The target was an ArsR family transcriptional regulator from a Thermoproteota archaeon.

Target sequence: MNTLEKLIASTARIKILKILSKQPDMRMKDFLRKFGGKSSEAYRNLARFEKAGVITTEYGWDGNRKTRTVHLMVDRYRTQVLLRVIKILAEAENDEETLPEAKVFRR

Starting nanobody, numbered sequentially rather than by an antibody scheme: EVQLVESGGGLVQTGGSLRLSCTASGSISSFALLGWYRQVPGTQYELVAGIYGRDLILYEDSVKGRFTISRDNAKNTLYLQMNSLKPEDTGMYYCAGIEYGRKPLSWGQGTQVTVSS

A model of the two together, with the target as the first chain:
Amino acid sequence: MNTLEKLIASTARIKILKILSKQPDMRMKDFLRKFGGKSSEAYRNLARFEKAGVITTEYGWDGNRKTRTVHLMVDRYRTQVLLRVIKILAEAENDEETLPEAKVFRR
Amino acid sequence: EVQLVESGGGLVQTGGSLRLSCTASGSISSFALLGWYRQVPGTQYELVAGIYGRDLILYEDSVKGRFTISRDNAKNTLYLQMNSLKPEDTGMYYCAGIEYGRKPLSWGQGTQVTVSS
């Protein structure tokens, strides 16, 4: 199974991509709140994305306080491909939805 | 670094329309992500509409069918056409983006949109 197949083969990893597509830079605390569930599951899956170059986690400083942040690497081709997959999957689940995105992008 | 300046906000009645503009100080093709974010009182910032790379557009669910993002590369300008406005669309709207090779998001100063009942 290739790298892209592995990255979308999990409900948890799809959820991570959905969260970060809406807010590509956020504090780890905010991300964990949106993700829900166990932090160990979140960290394990973020590590998979980081190894693939799709996400990076960084430490920064706010005065004396160390802050941890999560970043979607939107400038990477692999990331943009994954975001297209997520959009297509979401559209397929919403059969009755009027699709403004479909009006902008014709197949 | 390319700078972003928003305009076009204002006060409008429910059902009305506004068009936001975002002018870049350089080429908007340098952005891997360019889009509109809003801060609704009491909430974090959320994506309204964004263009990823050349042609991938994502909308926040509550604005689909009402808002249209577009760009004019010759004028280095990003637009948000907002139709059928609702009071819950009230907020500060920011043009924001990530240039290739850079992070995190770069933000404009924002433009206020207020939708009255």

All structures and binding outcomes described here were predicted by computation, and none was measured in an experiment.

## Variant 1: Tyr59→Ile

Tyr59, in the nanobody's CDR2, had no consistent contact with the target. With isoleucine in its place, the variant ranked worse than the starting sequence, which remained the working design. No reliable binding mode emerged, and the contacts did not explain the loss.

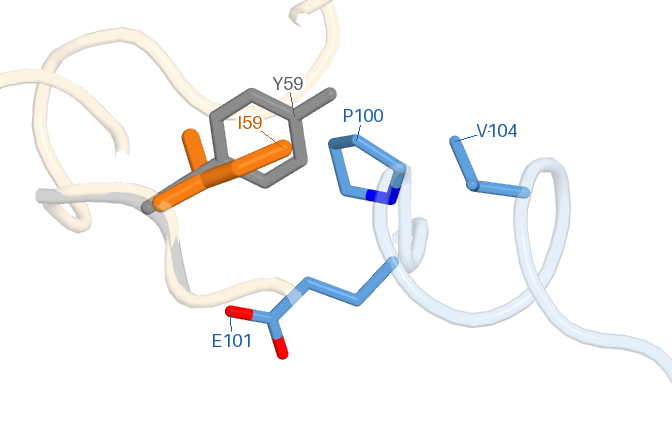
Tyr59→Ile overlaid on the earlier design's pose, with the old side chain in gray, the new one in orange, and target residues Pro100, Glu101 and Val104 in blue. Each close-up shows one of several predicted models, with close polar atoms joined by dashes; the text counts only contacts that most of the models share.

## Variant 2: Asp55→Asn

Asp55 in CDR2 formed a salt bridge with the target's Arg84. Computed binding went down sharply with asparagine, and the substitution was dropped. The nanobody could not be placed with confidence. Asparagine has nearly the shape of aspartate but no charge, so the attraction to arginine was probably what mattered.

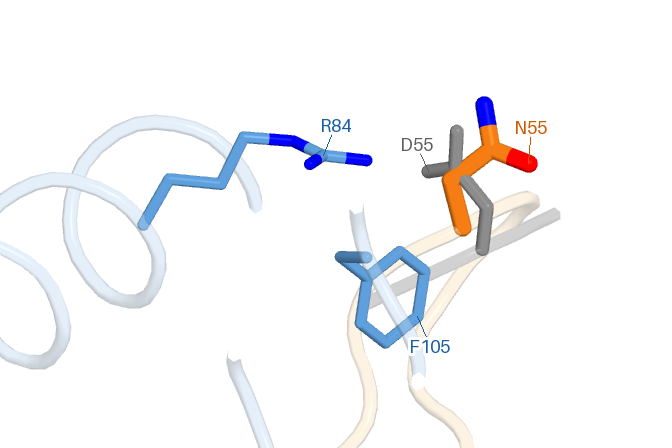
Asp55→Asn overlaid on the earlier pose, with target Arg84 and Phe105.

## Variant 3: Arg102→Val

Arg102 in CDR3 only grazed the target's Asp75. Valine was predicted to be strongly deleterious and was not kept. The binding geometry became uncertain. So slight a contact hardly explained the result, although arginine may have offered longer-range attraction to the aspartate or supported the loop's shape.

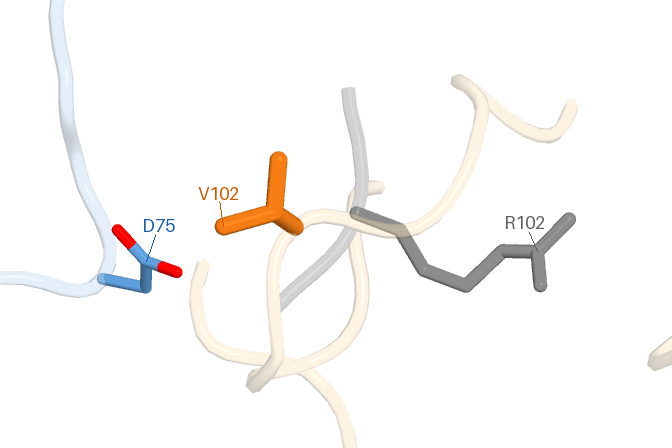
Arg102→Val superimposed on the earlier pose, with target Asp75.

## Variant 4: Ala32→Gly

Ala32 in CDR1 rested against the target's Val74 and Asp75. Removing its methyl group was predicted to stabilize the complex, and this variant became the working design.

The backbone of Gly32 formed a hydrogen bond to target Gln80. In the nanobody's framework, Tyr37 gained a hydrogen bond to the backbone of target Lys22, and the Tyr45 backbone gained one to target Gln23. In CDR2, Leu56 picked up packing against target Lys87, while Tyr52 lost its packing against target Val74. These scattered changes suggested that the smaller, more flexible residue let the nanobody settle a little differently.

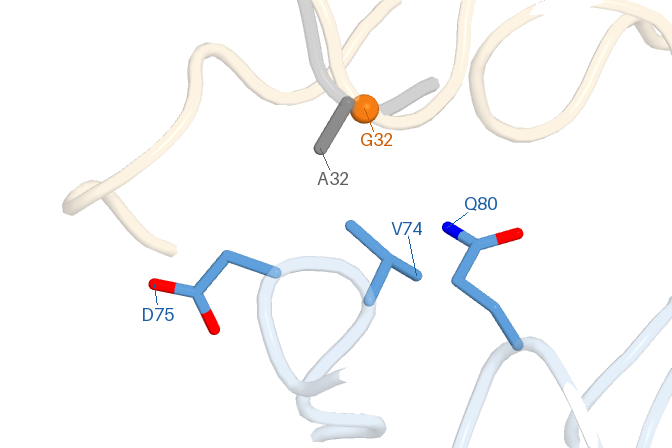
Ala32→Gly with target Val74, Asp75 and Gln80.

## Variant 5: Asp55→Asn with Gly32 in place

The asparagine substitution was repeated in the new working design, where the nanobody's Asp55 still paired with target Arg84. It underperformed badly in silico, so aspartate stayed. Again no dependable complex was modelled. The same result in two backgrounds strengthened the inference that this position needed its negative charge.

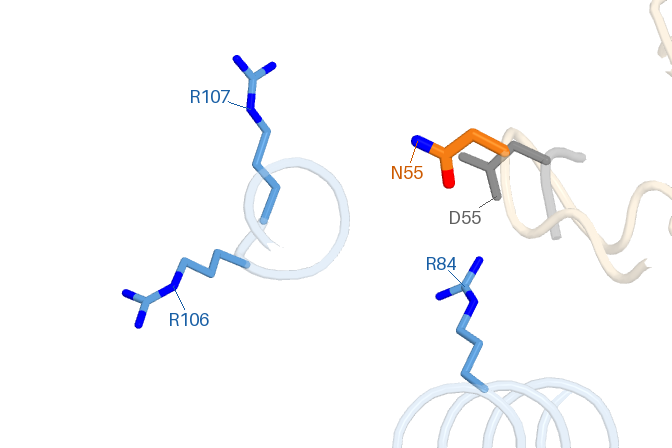
Asp55→Asn with target Arg84, Arg106 and Arg107.

## Variant 6: Leu58→Glu

Leu58 in CDR2 lay against the target's Lys87. Glutamate lowered computed binding and was not adopted.

Glu58 made only glancing contact with target Lys22 and Lys87, with no salt bridge to either. The nanobody's Tyr52 gained packing against target Ser21 and Val74, but in CDR3, Lys103 and Pro104 lost theirs against target His71 and Asp25, respectively. Much of a lysine side chain is hydrocarbon, and leucine's nonpolar contact was apparently worth more than a nearby opposite charge.

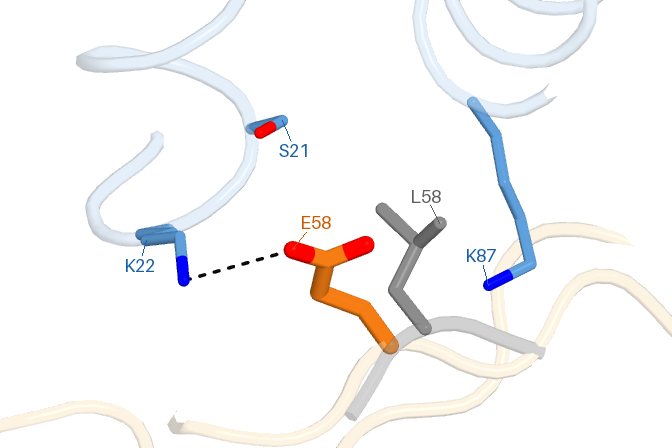
Leu58→Glu with target Ser21, Lys22 and Lys87.

## Variant 7: Tyr52→Val

Tyr52 in CDR2 hydrogen-bonded to the backbone of target Ser21 and leaned on target Leu83. The valine variant ranked far worse, leaving the working design unchanged. It had no well-defined position on the target. Valine is nonpolar but short and lacks a hydroxyl, so it probably gave up both reach and the hydrogen bond.

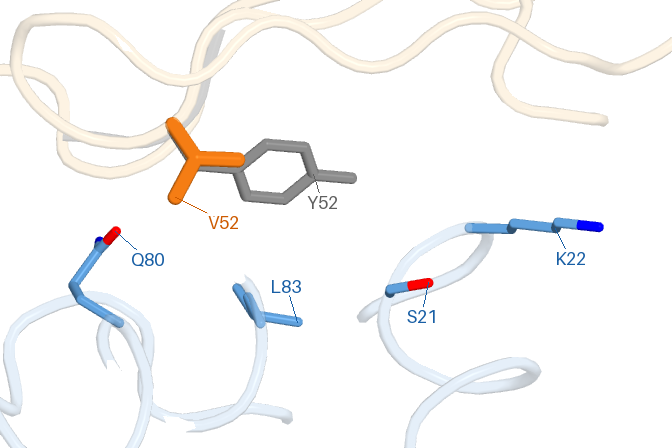
Tyr52→Val overlaid on the earlier pose, with target Ser21, Lys22, Gln80 and Leu83.

## Variant 8: Pro104→Thr

Pro104 in CDR3 sat against the target's Asp25. The threonine variant outperformed the working design in silico, and Thr104 was carried forward alongside Gly32.

Threonine kept the same contact, and the gains appeared elsewhere. The backbone of neighboring Lys103 formed a hydrogen bond to target His71, and the nanobody's Tyr52 packed against target Leu72 and Val74. Proline's ring restricts the backbone, so its removal may have allowed CDR3 to fit the target more closely.

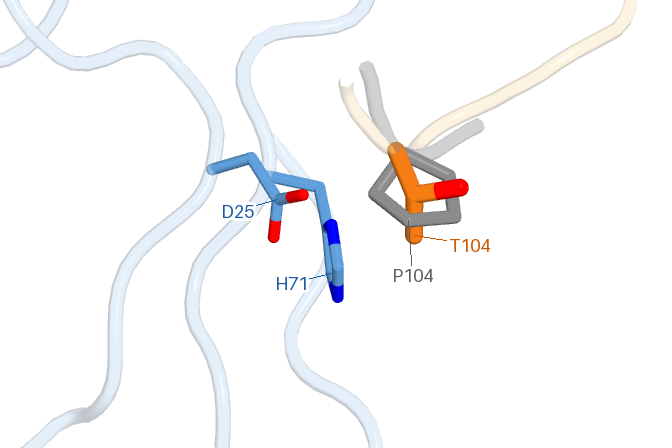
Pro104→Thr with target Asp25 and His71.

## Variant 9: Leu33→Glu

In the working design, Leu33 of CDR1 packed against the target's Pro24. Glutamate was predicted to destabilize the complex severely and was set aside. No convincing bound arrangement was found. A proline ring offers a nonpolar surface, which probably could not compensate for stripping water from a carboxylate.

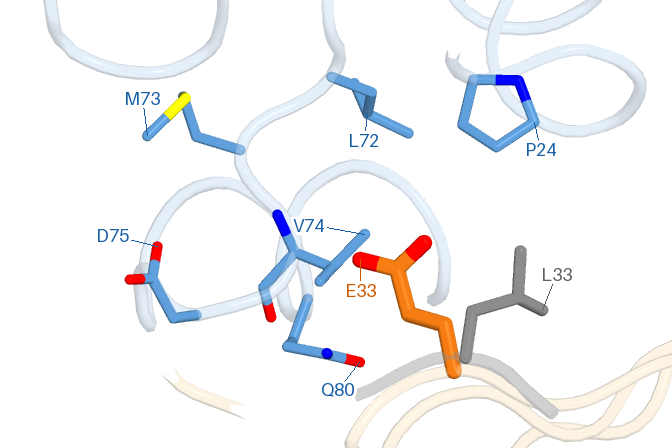
Leu33→Glu superimposed on the earlier pose, with target residues including Pro24, Leu72 and Val74.

## Variant 10: Gly32→Asp

At this stage, Gly32 in CDR1 only brushed the target's Val74 and Gln80. Computed binding fell steeply with aspartate, and glycine was retained. The variant's contacts could not be assigned reliably. Since glycine had also ranked above alanine, limited room or a need for backbone flexibility seemed likely. Repulsion from the nearby target Asp75 may have added to the cost.

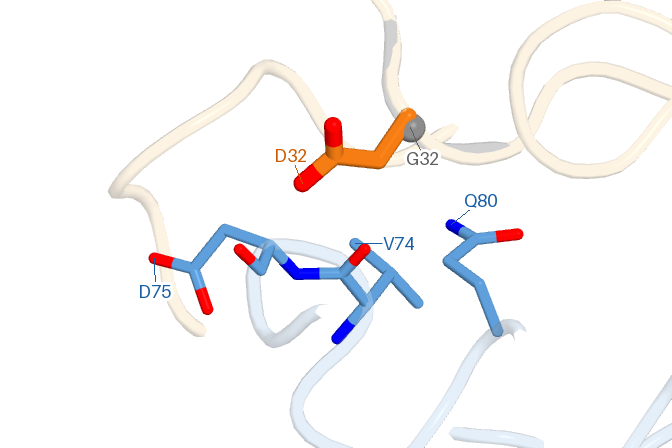
Gly32→Asp overlaid on the earlier pose, with target Val74, Asp75 and Gln80.

## Variant 11: Leu56→Pro

Leu56 in CDR2 nestled against Leu83, Arg84 and Lys87 on a target helix. Proline was predicted to be highly deleterious, so leucine stayed. The model gave no trustworthy placement. Proline probably could not cover the same surface, and it may also have distorted the loop next to the nanobody's salt-bridging Asp55.

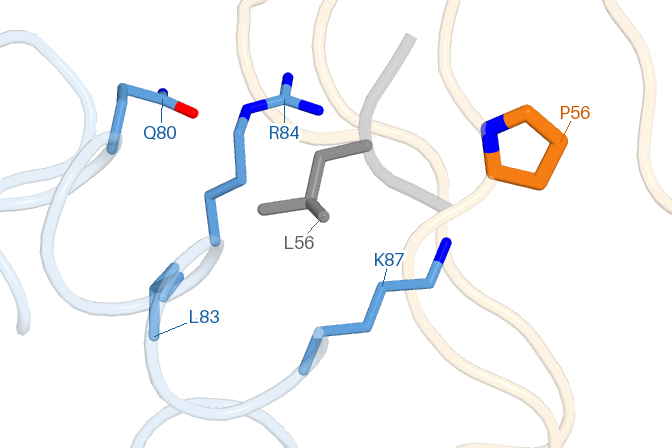
Leu56→Pro laid over the earlier pose, with target Gln80, Leu83, Arg84 and Lys87.

## Variant 12: Leu33→Val

This substitution shortened the CDR1 side chain that touched target Pro24 while keeping it nonpolar. The variant ranked far worse than the working design and was discarded. Its binding mode was unresolved. Hydrophobic character alone seemed insufficient here, perhaps because valine could not reach the proline ring.

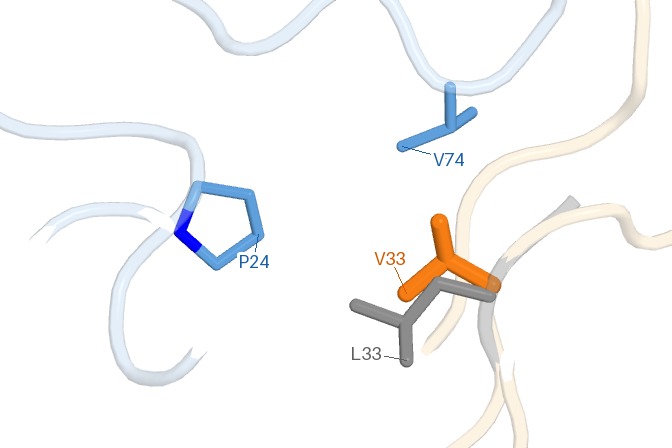
Leu33→Val overlaid on the earlier pose, with target Pro24 and Val74.

## Variant 13: Gly101→Tyr

Gly101 in CDR3 used its backbone to hydrogen-bond to the target's Asp75. With tyrosine there, computed binding dropped greatly, and the working design kept glycine. No clear docking geometry remained. The large ring may have crowded the interface, or the loop may have needed backbone angles that glycine adopts most easily.

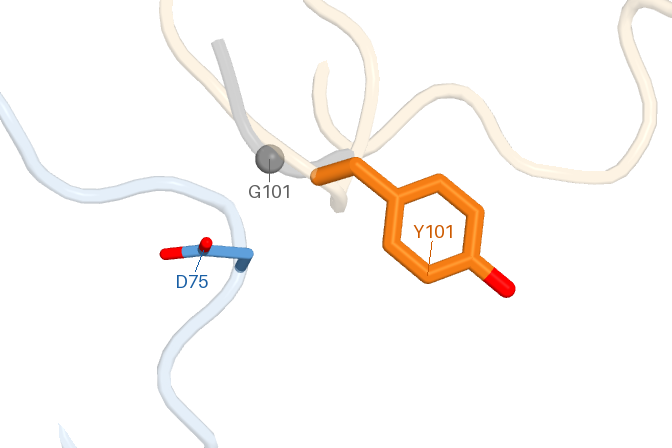
Gly101→Tyr superimposed on the earlier pose, with target Asp75.

## Variant 14: Leu56→Gln

Glutamine put a polar amide where the nanobody's Leu56 met target Leu83, Arg84 and Lys87. It underperformed by a wide margin in silico and was not carried forward. The modelled complex was too uncertain to show new contacts. The target's leucine and the hydrocarbon stems of its two basic residues probably formed a greasy patch poorly suited to an amide.

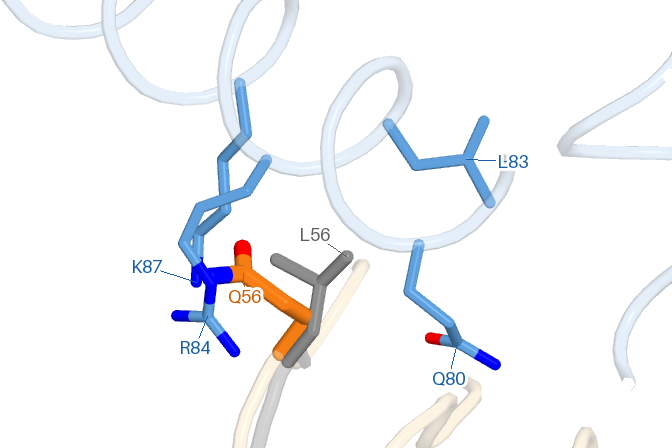
Leu56→Gln overlaid on the earlier pose, with target Gln80, Leu83, Arg84 and Lys87.

## Variant 15: Tyr52→Lys

The nanobody's Tyr52 now touched target Ser21, Leu72, Val74 and Leu83, and still hydrogen-bonded to the Ser21 backbone. Lysine was predicted to destabilize the complex greatly and was rejected. It yielded no reliable orientation. Lysine has length, but a flexible chain with a charged tip was probably a poor replacement for a flat ring among mostly nonpolar neighbors.

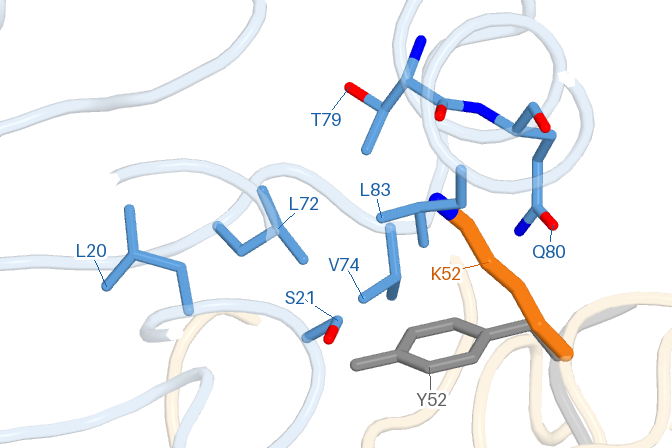
Tyr52→Lys laid over the earlier pose, with target residues including Ser21, Leu72, Val74 and Leu83.

## Variant 16: Leu56→Arg

Arginine brought a long, positively charged side chain to the CDR2 position that contacted target Leu83, Arg84 and Lys87. The variant ranked much worse, and Leu56 remained. Where it would sit on the target was unclear. Repulsion from the two basic target residues, together with poorer nonpolar packing, was a plausible cause.

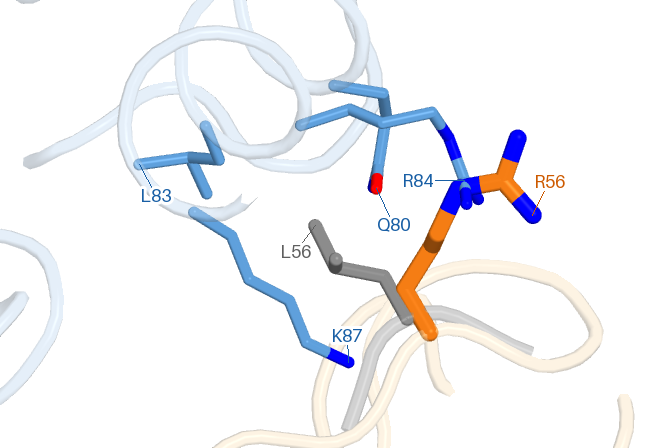
Leu56→Arg superimposed on the earlier pose, with target Gln80, Leu83, Arg84 and Lys87.

## Variant 17: Tyr52→Asn

A small amide replaced the CDR2 ring that spanned target Ser21, Leu72, Val74 and Leu83. Computed binding went far down, so tyrosine was kept. No interface could be modelled with confidence. Asparagine can form hydrogen bonds but was probably too short to make tyrosine's. Taken with valine and lysine, it suggested that this site needed ring packing and a well-placed hydroxyl, although no variant separated the two.

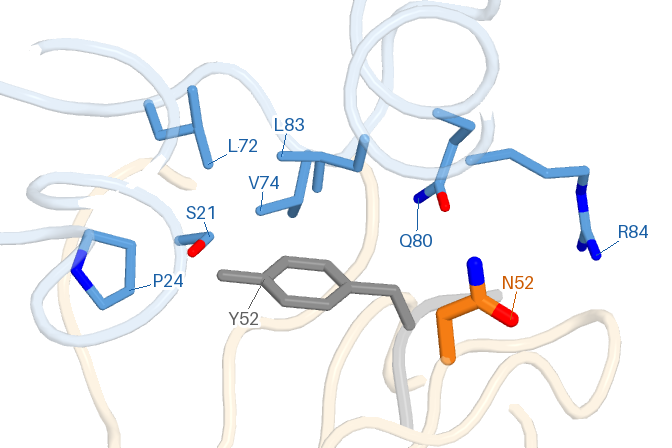
Tyr52→Asn overlaid on the earlier pose, with target residues including Ser21, Leu72, Val74 and Leu83.

## Variant 18: Leu56→Trp

Tryptophan offered a larger hydrophobic surface than the nanobody's Leu56 to target Leu83, Arg84 and Lys87. The substitution was predicted to be strongly deleterious and was dropped.

Trp56 still packed against all three residues, while the nanobody's Leu58 exchanged its contact with target Lys87 for one with target Ser21. The bulky ring may have disturbed the local fit, though this shift did not fully explain so large a loss. Touching the same residues did not guarantee the same predicted binding.

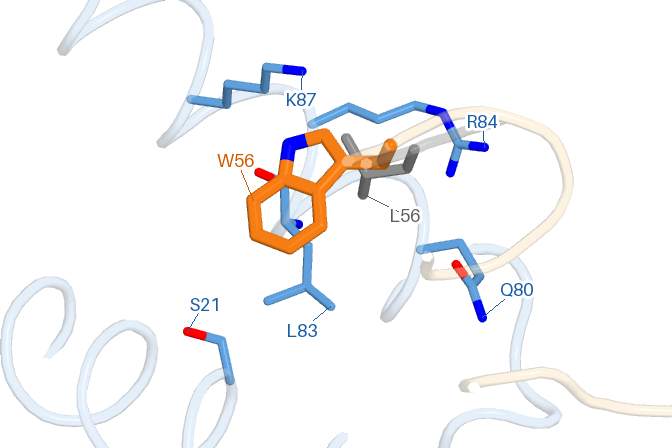
Leu56→Trp with target Ser21, Gln80, Leu83, Arg84 and Lys87.

## Variant 19: Leu33→Phe

An aromatic ring replaced the CDR1 leucine that lay against target Pro24. This was predicted to be beneficial, and Phe33 joined the working design.

Phe33 kept the contact with target Pro24, while Leu105 in CDR3 lost its own packing against that residue. The contacts alone did not account for the gain. Aromatic rings often stack well on proline, however, and a preference for a broad nonpolar surface would also fit the results with valine and glutamate.

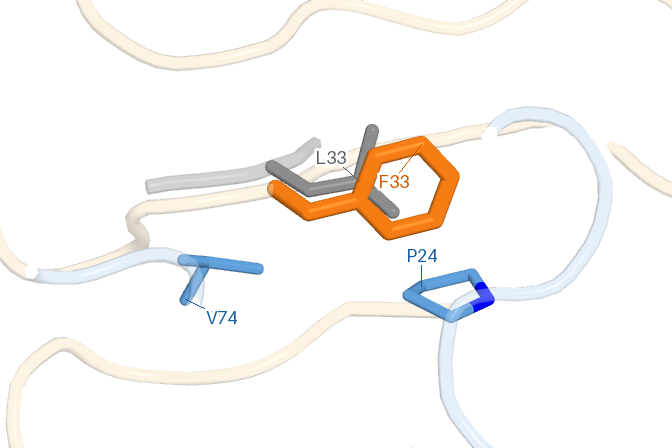
Leu33→Phe with target Pro24 and Val74.

## The resulting design

The best design overall carried Ala32→Gly + Leu33→Phe + Pro104→Thr. It ranked far better than the starting nanobody, and its interface was predicted with confidence.

Final sequence: EVQLVESGGGLVQTGGSLRLSCTASGSISSFGFLGWYRQVPGTQYELVAGIYGRDLILYEDSVKGRFTISRDNAKNTLYLQMNSLKPEDTGMYYCAGIEYGRKTLSWGQGTQVTVSS

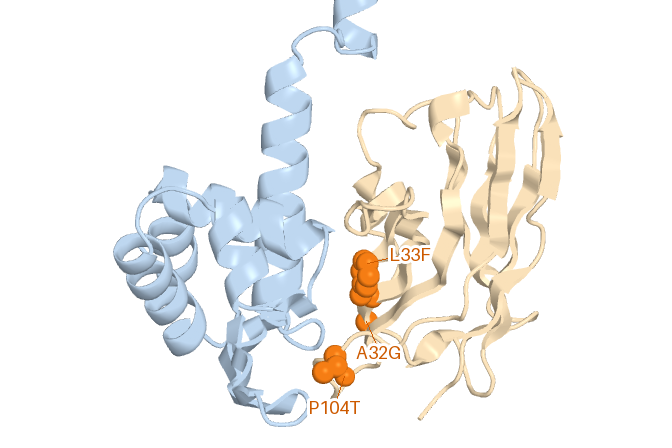
The whole final complex, with the target in pale blue, the nanobody in pale orange and the side chains that differ from the start as orange spheres.

## What the predictions favored for this target

In CDR2, the predictions favored tyrosine at 52, bonded to the target's Ser21 backbone and packed against its Leu72, Val74 and Leu83. They also favored a negative charge at 55 opposite target Arg84, and leucines at 56 and 58 against the target helix bearing Leu83, Arg84 and Lys87. Position 56 was selective, since rigid, polar, basic and bulkier replacements all sharply lowered computed binding.

In CDR1, the preferred residues were glycine at 32 and a large nonpolar side chain at 33 against target Pro24, with phenylalanine the best of those tried. In CDR3, they were glycine at 101, arginine at 102 and threonine rather than proline at 104, each judged against only one alternative. The final model also showed a salt bridge from nanobody Lys103 to target Glu58, along with contacts from nanobody Tyr37, Leu47, Ile57, Ile98, Tyr100 and Leu105, but these positions were never varied.

The predictions argued against removing the nanobody's ring at 52, neutralizing 55, shortening 33, adding bulk at 32 or 101, or placing acidic side chains on the packing surfaces at 33 and 58. They also cautioned against treating residues with little target contact, such as Tyr59 and Arg102, as free to change.